The target was small ubiquitin-related modifier 2-like, from Solanoideae.

Target sequence: MEQPRNVNSILELTIQSQDGSKLFFRMKPNITMRTIFKYYCKEKQIIDYRTVHFVFDGQRISARMTVEEAGLKDSNQIDAVLDQDGGGYAL

Starting antibody Fv: VH: EVQLVESGGGLVQPGGSLRLSCAASGFTYSNLQDHWVRQAPGKGLEWVASIDLSSGSTSYADSVKGRFTISADTSKNTAYLQMNSLRAEDTAVYYCARPRVVRLDDIEIYNNKLYWGQGTLVTVSS VL: DIQMTQSPSSLSASVGDRVTITCRASQSIGSALAWYQQKPGKAPKLLIYSAYDLQSGVPSRFSGSRSGTDFTLTISSLQPEDFATYYCQQTLGPWTFGQGTKVEIK

The predicted pose of the binder on its target:
């Protein structure tokens, strides 16, 4: 039986934008969420990642966590929602 | 540099078989999708088959179901299209396509943008 | 399956003209739409992905837009190298393509 060396195994995560588009990330689980959020925002031409709510399983993900600390597993999907000051979309 | 190179096209009689290959280079990870698209002479583009390399899940156009099989060898970074029971209407240039991967530090990033190979011609005629 | 209805099937235009090509999806696909340019004997070349986003190296005279399930490729000032066939593609899957629009010199 093959012994897995999966402590730093490569994971694939998806970030889905509000428009339905998907961006896929492959990384080791020790990568910080901040790095992922910055690259998502670079691809989407968003200046400051802190203006985006990144949500998984109903909870906002902290940029300070690693992928592993955030409890994310292979094939998990994160939703990106723009942080707006109006409640218009809440209605 | 990311490249896709198709091979295995040629002339074959109706009812015959061919195996196409799509060799990829410049991809770092094996968890990519691979897709085949064909174009008959003077016609538009038609999707043929897809494989998700991470799950092994496959899908096929109705026109080829039961006759074509997509597969991959991740150790060779190569996808295959096995084409059996070929018909004249299968005559086309066959392209493979894969998502474009952007590599930044220790992270690979991609979307549904695709690299395309050059195509390989399959001619099915008596 | 998601049908992509592309129009027109062909058009004739002069250098400098504004050219508009449309695709309609048979159901909602969000922004999961790509535009390709194809010249005879060549593989398709990506122009626009995610309905709006210009591929690197593609001139800024190309743009994409969306209204619901209607998608538009615009060439603001047609150049000699733009005479080609253009295809849309929905990228949700299973992939389907528009039938193509041939842009010809008048």
């Amino acid at each position: 039986m093959e012994q897995p060396r999966n402590v730093n195994s490569i994971l694939e995560l998806t970030i889905q934008s509000q428009d339905g588009s998907k961006l896929f990330f492959r990384m080791k689980p020790n990568i910080t969420m901040r790095t992922i959020f910055k690259y998502y925002c670079k691809e989407k031409q968003i200046i400051d990642y802190r203006t985006v709510h990144f949500v998984f399983d109903g909870q906002r993900i902290s940029a300070r966590m690693t992928v592993e600390e955030a409890g994310l597993k292979d094939s998990n999907q994160i939703d990106a929602v723009l942080d707006q000051d109006g409640g218009g979309y809440a209605l | 540099e990311v490249q896709l190179v198709e091979s295995g096209g040629g002339l074959v009689q109706p009812g015959g078989s061919l195996r196409l290959s799509c060799a990829a280079s410049g991809f770092t990870y094996s968890n990519l999708q691979d897709h085949w698209v064909r174009q008959a002479p003077g016609k538009g583009l038609e999707w043929v088959a897809s494989i998700d390399l991470s799950s092994g899940s496959t899908s096929y156009a109705d026109s080829v179901k039961g006759r074509f099989t997509i597969s991959a060898d991740t150790s060779k970074n190569t996808a295959y299209l096995q084409m059996n029971s070929l018909r004249a209407e299968d005559t086309a240039v066959y392209y493979c396509a894969r998502p474009r991967v952007v590599r930044l530090d220790d992270i690979e990033i991609y979307n549904n943008k695709l690299y395309w190979g050059q195509g390989t011609l399959v001619t099915v005629s008596s | 399956d998601i049908q992509m209805t592309q129009s027109p099937s062909s058009l004739s235009a002069s250098v400098g003209d504004r050219v508009t090509i449309t695709c309609r999806a048979s159901q909602s696909i969000g922004s999961a739409l790509a535009w390709y340019q194809q010249k005879p004997g060549k593989a398709p070349k990506l122009l626009i992905y995610s309905a709006y986003d210009l591929q690197s190296g593609v001139p800024s005279r190309f743009s994409g837009s969306r209204s619901g399930t209607d998608f538009t490729l615009t060439i603001s000032s047609l150049q000699p190298e733009d005479f080609a066939t253009y295809y849309c593609q929905q990228t949700l899957g299973p992939w389907t393509f528009g039938q193509g629009t041939k842009v010809e010199i008048k």

All structures and effects described here were predicted, and none was measured.

The first mutant carried phenylalanine in place of H:Tyr29 and glutamate in place of H:Gln33 (H: and L: mark the heavy and light chains, target residues are unprefixed, and each chain is numbered sequentially). Neither original residue made steady contact with the target. The pair had no appreciable effect on predicted binding and was dropped. Both new side chains also lay outside the interface.

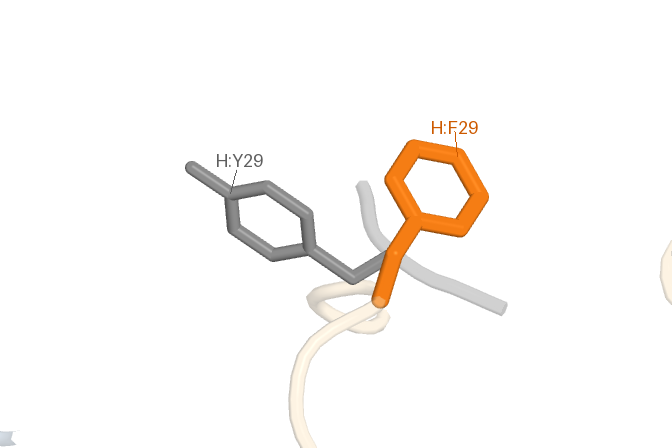
Phenylalanine (orange) in place of H:Tyr29 (gray), with the old binder overlaid on the new pose and no target residue (blue in other close-ups) nearby. Here and below, any dashes link polar atoms that lie close in one sampled model; a bond that most other predictions lack is treated as absent in the text.

Asparagine was placed at H:Glu108, which formed a backbone hydrogen bond and a salt bridge with Arg26, and glutamine at H:Asn111, which grazed Lys22, Leu23 and Phe24. Together they greatly destabilized the modelled complex and were discarded. No reliable pose emerged, and neither replacement could be singled out.

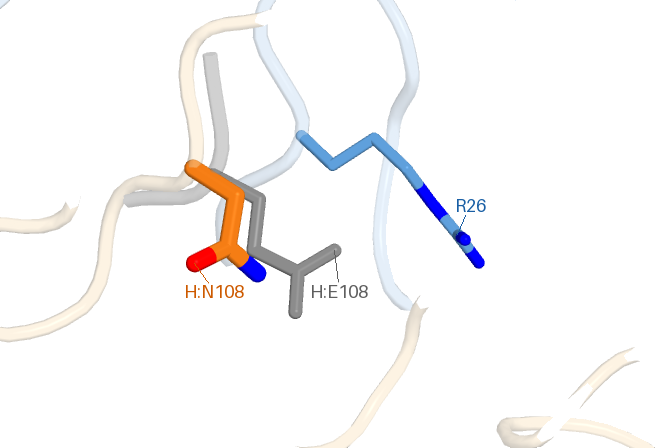
Asparagine in place of H:Glu108, beside Arg26.

Arginine was tried in place of H:Tyr29, which had no steady target partner. Predicted recognition roughly equalled that of the starting design, which was retained. Arginine found no partner either, probably explaining the tolerance.

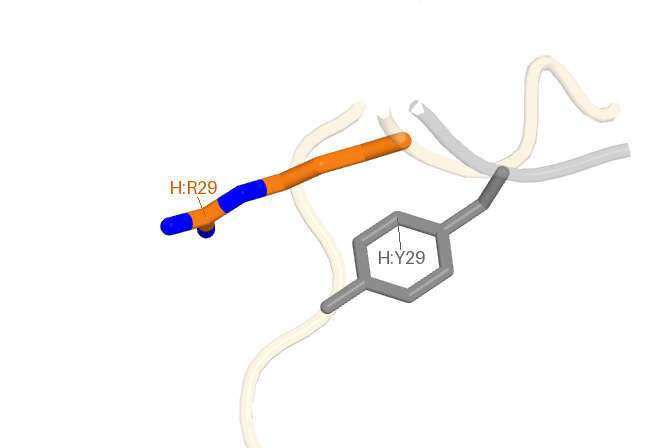
Arginine in place of H:Tyr29, with the old binder overlaid on the new pose.

The next mutant had glycine in place of H:Asp106, which brushed Arg26, Met27 and Ile31, and phenylalanine in place of L:Gly30, which made no steady contact. Predicted affinity rose, and this became the best design so far. Glycine kept the faint contacts, while the new ring packed against Ile10, Leu11 and Asp74. Elsewhere, L:Asp53 gained a salt bridge to Lys22, H:Asp105 packed against Tyr39, and H:Ile107 exchanged Tyr39 for Ile36. Covering a hydrophobic patch plausibly helped, although added loop flexibility from glycine may also have contributed.

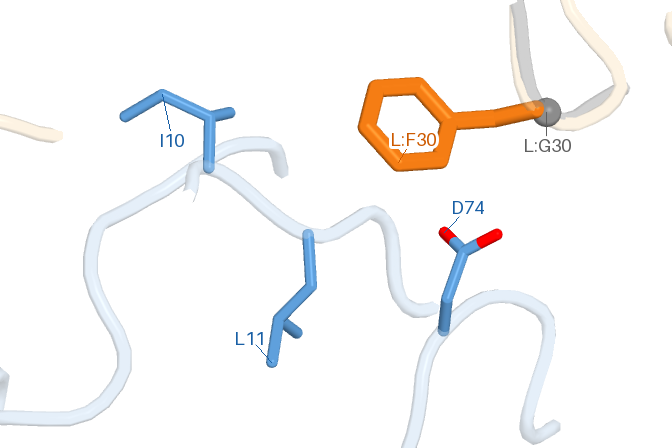
Phenylalanine in place of L:Gly30, near Ile10, Leu11 and Asp74, with the old binder overlaid on the new pose.

Threonine was introduced in place of L:Ser31, a hydrogen-bond partner of Glu12. In silico, the change looked neutral, and serine stayed. Threonine's hydroxyl preserved the bond, which apparently sufficed even though H:Tyr110 stopped packing against Glu12.

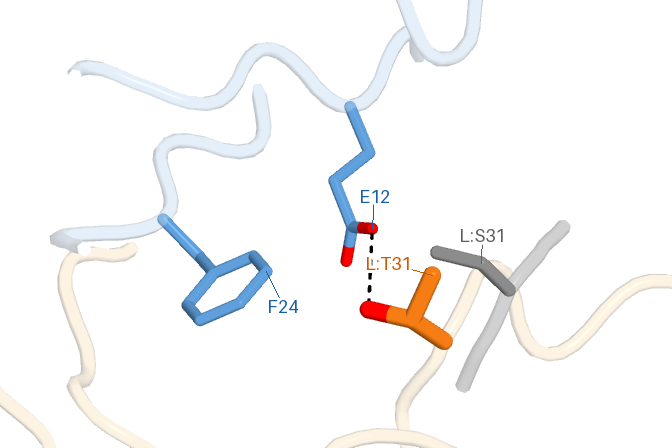
Threonine in place of L:Ser31, with Glu12 and Phe24.

Tyrosine was put in place of H:Leu32, a CDR-H1 residue without lasting target contact. The replacement greatly improved predicted binding and was carried forward. Tyrosine made no lasting contact either, so the contacts did not explain the gain.

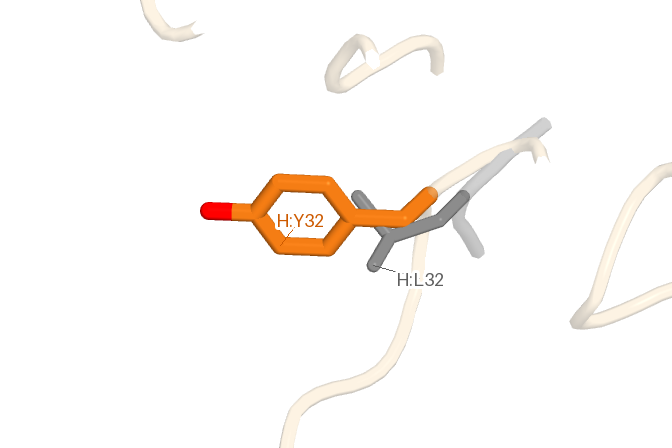
Tyrosine in place of H:Leu32, with no target residue nearby.

Isoleucine was tested in place of H:Asn111, which lightly touched Lys22, Leu23 and Phe24. It strongly destabilized the modelled complex and was rejected. Isoleucine did pack against Leu23 and Glu43, showing that closer contact need not help. A branched, nonpolar side chain may have strained the loop or shielded the Glu43 carboxylate from water.

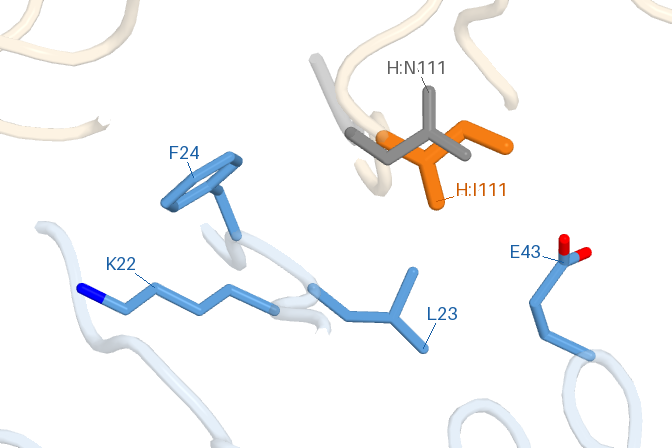
Isoleucine in place of H:Asn111, among Lys22, Leu23, Phe24 and Glu43.

Another mutant carried glutamate in place of L:Asp53, which lay against Lys22 in a salt bridge. Predicted recognition was comparable to that of the best design so far, and aspartate remained. Glutamate kept the bridge and also reached Phe24, suggesting that either acid could serve.

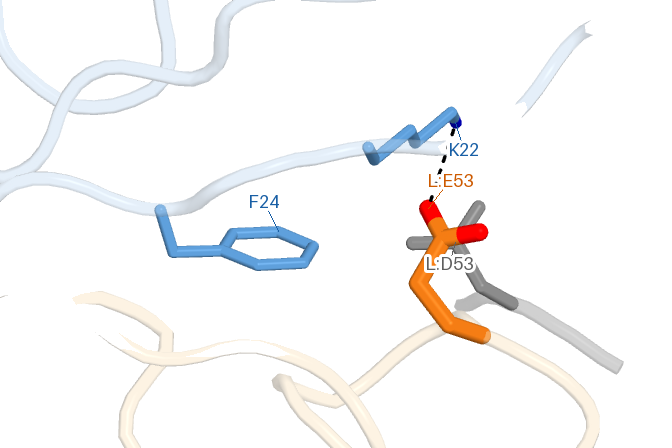
Glutamate in place of L:Asp53, with Lys22 and Phe24.

Asparagine in place of H:Gly106, tyrosine in place of H:Glu108 and asparagine in place of L:Ser50 were then combined. The glycine had skimmed Arg26, Met27 and Ile31, the glutamate had held Arg26, and the serine had rested on Phe24. Predicted affinity fell, and none was kept. The backbone bond to Arg26 and the Phe24 contact survived, but the Arg26 salt bridge disappeared, as did one between L:Arg66 and Asp74, and H:Ile107 shifted from Ile36 back to Tyr39. Losing glycine's flexibility may have reseated the loop, but no replacement was isolated.

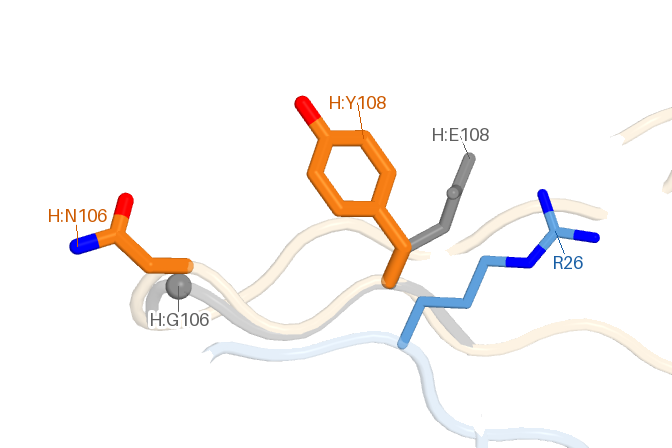
Tyrosine in place of H:Glu108 and asparagine in place of H:Gly106, beside Arg26.

The following mutant had proline in place of H:Ile107, aspartate in place of H:Tyr110 and tyrosine in place of L:Phe30. The isoleucine had nestled among Phe25, Ile31, Thr35 and Ile36; H:Tyr110 had packed against and hydrogen-bonded to Glu12, Phe24 and Arg26; and L:Phe30 had covered Ile10. Computationally this looked like a severe setback, and it was abandoned. The pose was too uncertain to assign contacts. Altering two central CDR-H3 packing residues at once was a likely cause.

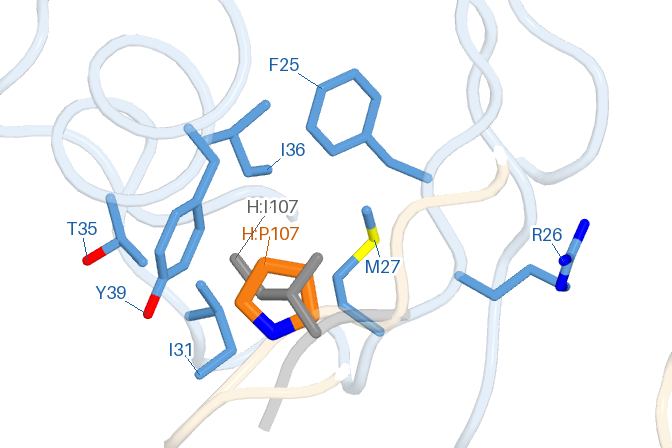
Proline in place of H:Ile107, with Phe25, Ile31, Thr35, Ile36 and neighbouring target residues.

Glutamate was tried in place of L:Ala32, which only just reached Arg26. It sharply weakened predicted binding, and alanine was retained. Despite the opposite charges, contact with Arg26 remained marginal and no salt bridge formed. A larger, charged group was perhaps costly to accommodate here.

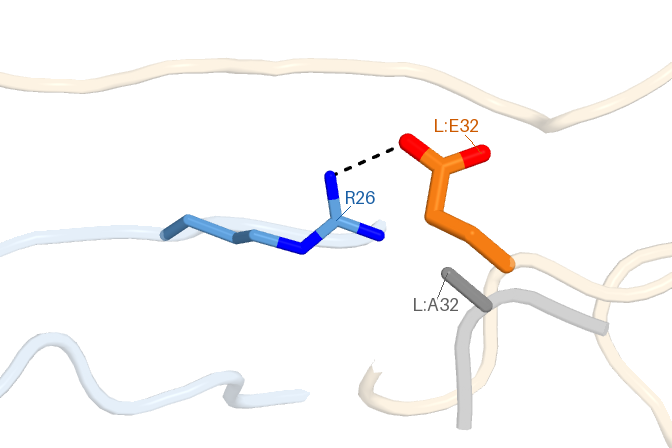
Glutamate in place of L:Ala32, near Arg26.

Histidine was introduced in place of L:Tyr49, a framework residue resting against Phe24. This left the stability of the modelled complex essentially unchanged and was not adopted. Histidine still met Phe24, so the smaller ring seemed adequate, although H:Tyr110 lost its packing against Glu12.

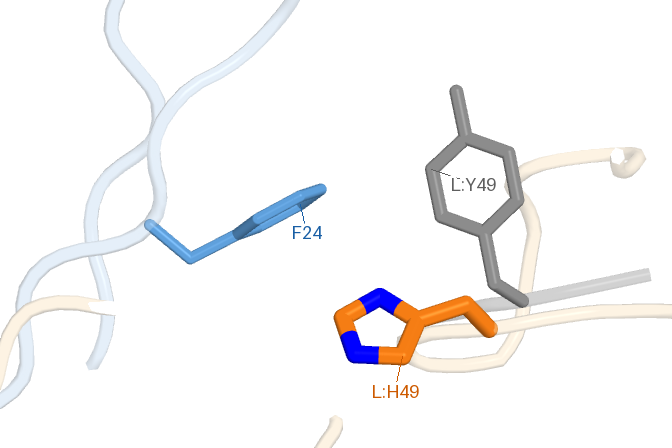
Histidine in place of L:Tyr49, beside Phe24.

Tryptophan in place of both H:Tyr110 and L:Ser50 was combined with glutamate in place of L:Ala32. The tyrosine had engaged Glu12, Phe24 and Arg26, the serine had touched Phe24, and the alanine had grazed Arg26. Predicted recognition was far poorer than in the best design so far, which stood. H:Trp110 kept the backbone bond to Phe24 and packing against Phe24 and Arg26, but lost the hydrogen bonds to Glu12 and Arg26. L:Trp50 met Glu12 and Phe24. L:Glu32 now bridged to Arg26 but lay near Glu12, suggesting charge repulsion. Since this glutamate had been damaging alone, the tryptophans could not be judged.

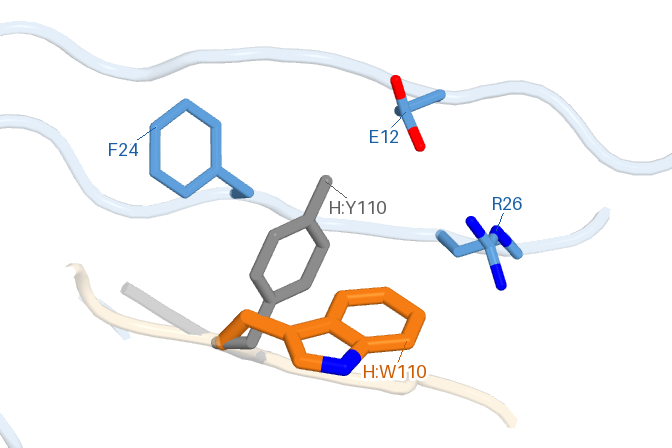
Tryptophan in place of H:Tyr110, with Glu12, Phe24 and Arg26.

Arginine was tested in place of H:Ile109, which sat against Phe25 and Tyr39. Predicted affinity dropped steeply, and the mutant was discarded. No dependable pose was obtained, but a long, charged side chain probably suited this hydrophobic site poorly.

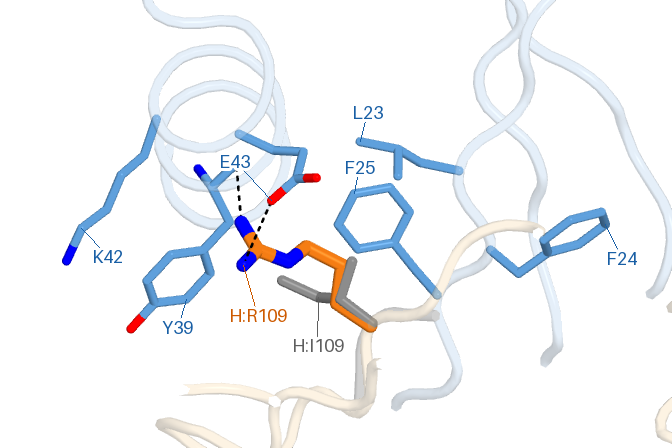
Arginine in place of H:Ile109, with target residues including Phe25, Tyr39, Lys42 and Glu43.

A further mutant carried aspartate in place of H:Arg100, phenylalanine in place of H:Tyr110 and leucine in place of L:Ser50. The arginine had formed a salt bridge with Glu43, the tyrosine had bonded to Glu12, Phe24 and Arg26, and the serine had contacted Phe24. In the model this looked like a step backward, and it was not kept. H:Asp100 had no steady partner, H:Phe110 retained its packing and backbone bond but lost the bonds to Glu12 and Arg26, and leucine still met Phe24. The missing polar interactions may have outweighed new packing elsewhere against Glu12, Leu23 and Met27.

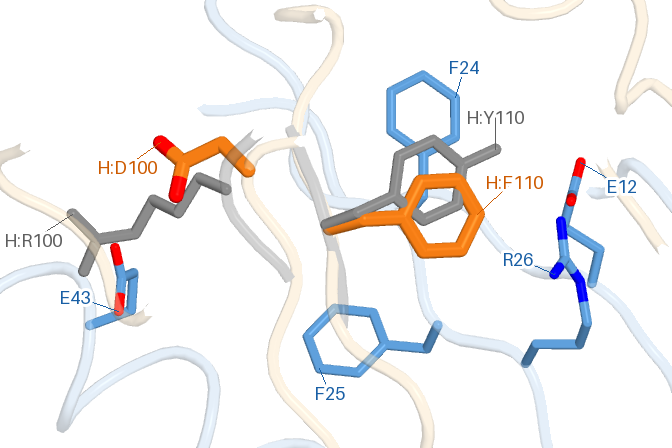
Phenylalanine in place of H:Tyr110 and aspartate in place of H:Arg100, with Glu12, Phe24, Phe25, Arg26 and Glu43.

Glutamate in place of H:Gln33 was joined by leucine in place of H:Ile107 and valine in place of L:Leu92. The glutamine had lacked steady contact, the isoleucine had touched Phe25, Ile31, Thr35 and Ile36, and L:Leu92 had leaned on Arg26. The combination improved predicted binding, and all three were carried forward. H:Leu107 packed against Met27, Thr35, Ile36 and Tyr39, valine scarcely reached Arg26, and L:Phe30 gained contact with Glu12 and Arg26. H:Glu33, part of an earlier neutral pair, remained outside the interface. Repacking by leucine, valine or both was therefore the likelier explanation.

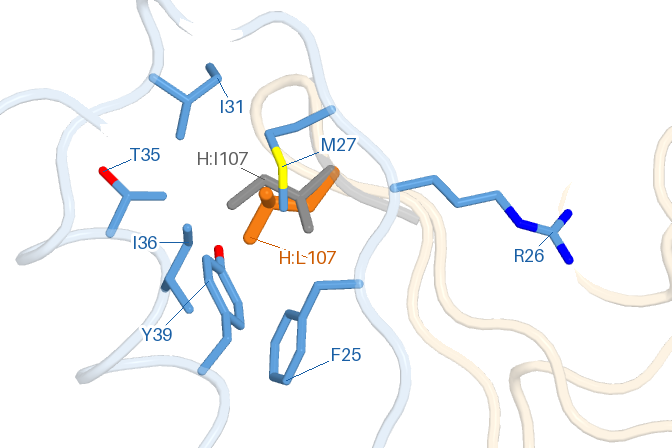
Leucine in place of H:Ile107, with Met27, Thr35, Ile36, Tyr39 and neighbouring target residues.

Isoleucine was put in place of H:Glu108, which held Arg26 through a backbone bond and a salt bridge. The modelled complex was about as stable as before, and glutamate stayed. The backbone bond persisted, while the salt bridge and the H:Tyr110 hydrogen bond to Arg26 were lost and H:Tyr110 regained packing against Glu12. Charge at this position thus appeared dispensable.

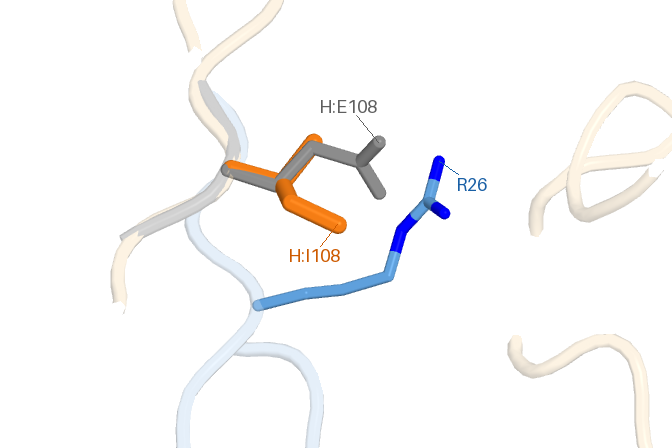
Isoleucine in place of H:Glu108, beside Arg26.

The best design overall contained H:Tyr32, H:Glu33, H:Gly106, H:Leu107, L:Phe30 and L:Val92. It was predicted to bind far better than the starting design, with a confidently modelled interface.

Final sequence: VH: EVQLVESGGGLVQPGGSLRLSCAASGFTYSNYEDHWVRQAPGKGLEWVASIDLSSGSTSYADSVKGRFTISADTSKNTAYLQMNSLRAEDTAVYYCARPRVVRLDGLEIYNNKLYWGQGTLVTVSS VL: DIQMTQSPSSLSASVGDRVTITCRASQSIFSALAWYQQKPGKAPKLLIYSAYDLQSGVPSRFSGSRSGTDFTLTISSLQPEDFATYYCQQTVGPWTFGQGTKVEIK

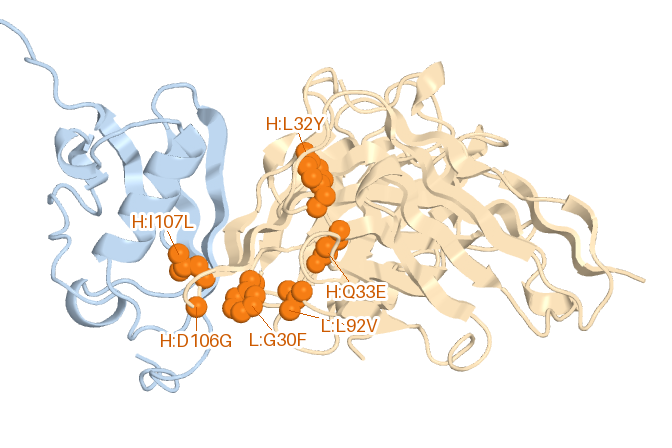
The final complex, with the target pale blue, the binder pale orange and side chains that differ from the start as orange spheres.

The predictions favored a CDR-H3 that paired its backbone with the target strand, H:108 with Arg26 and H:110 with Phe24. They favored aliphatic side chains at H:104, H:107 and H:109 against the surface around Phe25, Ile36 and Tyr39, and tyrosine at H:110 for both packing and hydrogen bonding. Polar support came from H:Arg100 at Glu43, H:Asp105 at Tyr39, a hydroxyl at L:31 facing Glu12 and an acid at L:53 facing Lys22. Phenylalanine at L:30 with glycine at H:106 was preferred, as was tyrosine at H:32 despite its lack of steady contact. The predictions disfavored arginine at H:109, isoleucine at H:111, glutamate at L:32 and every tested combination that replaced H:Tyr110.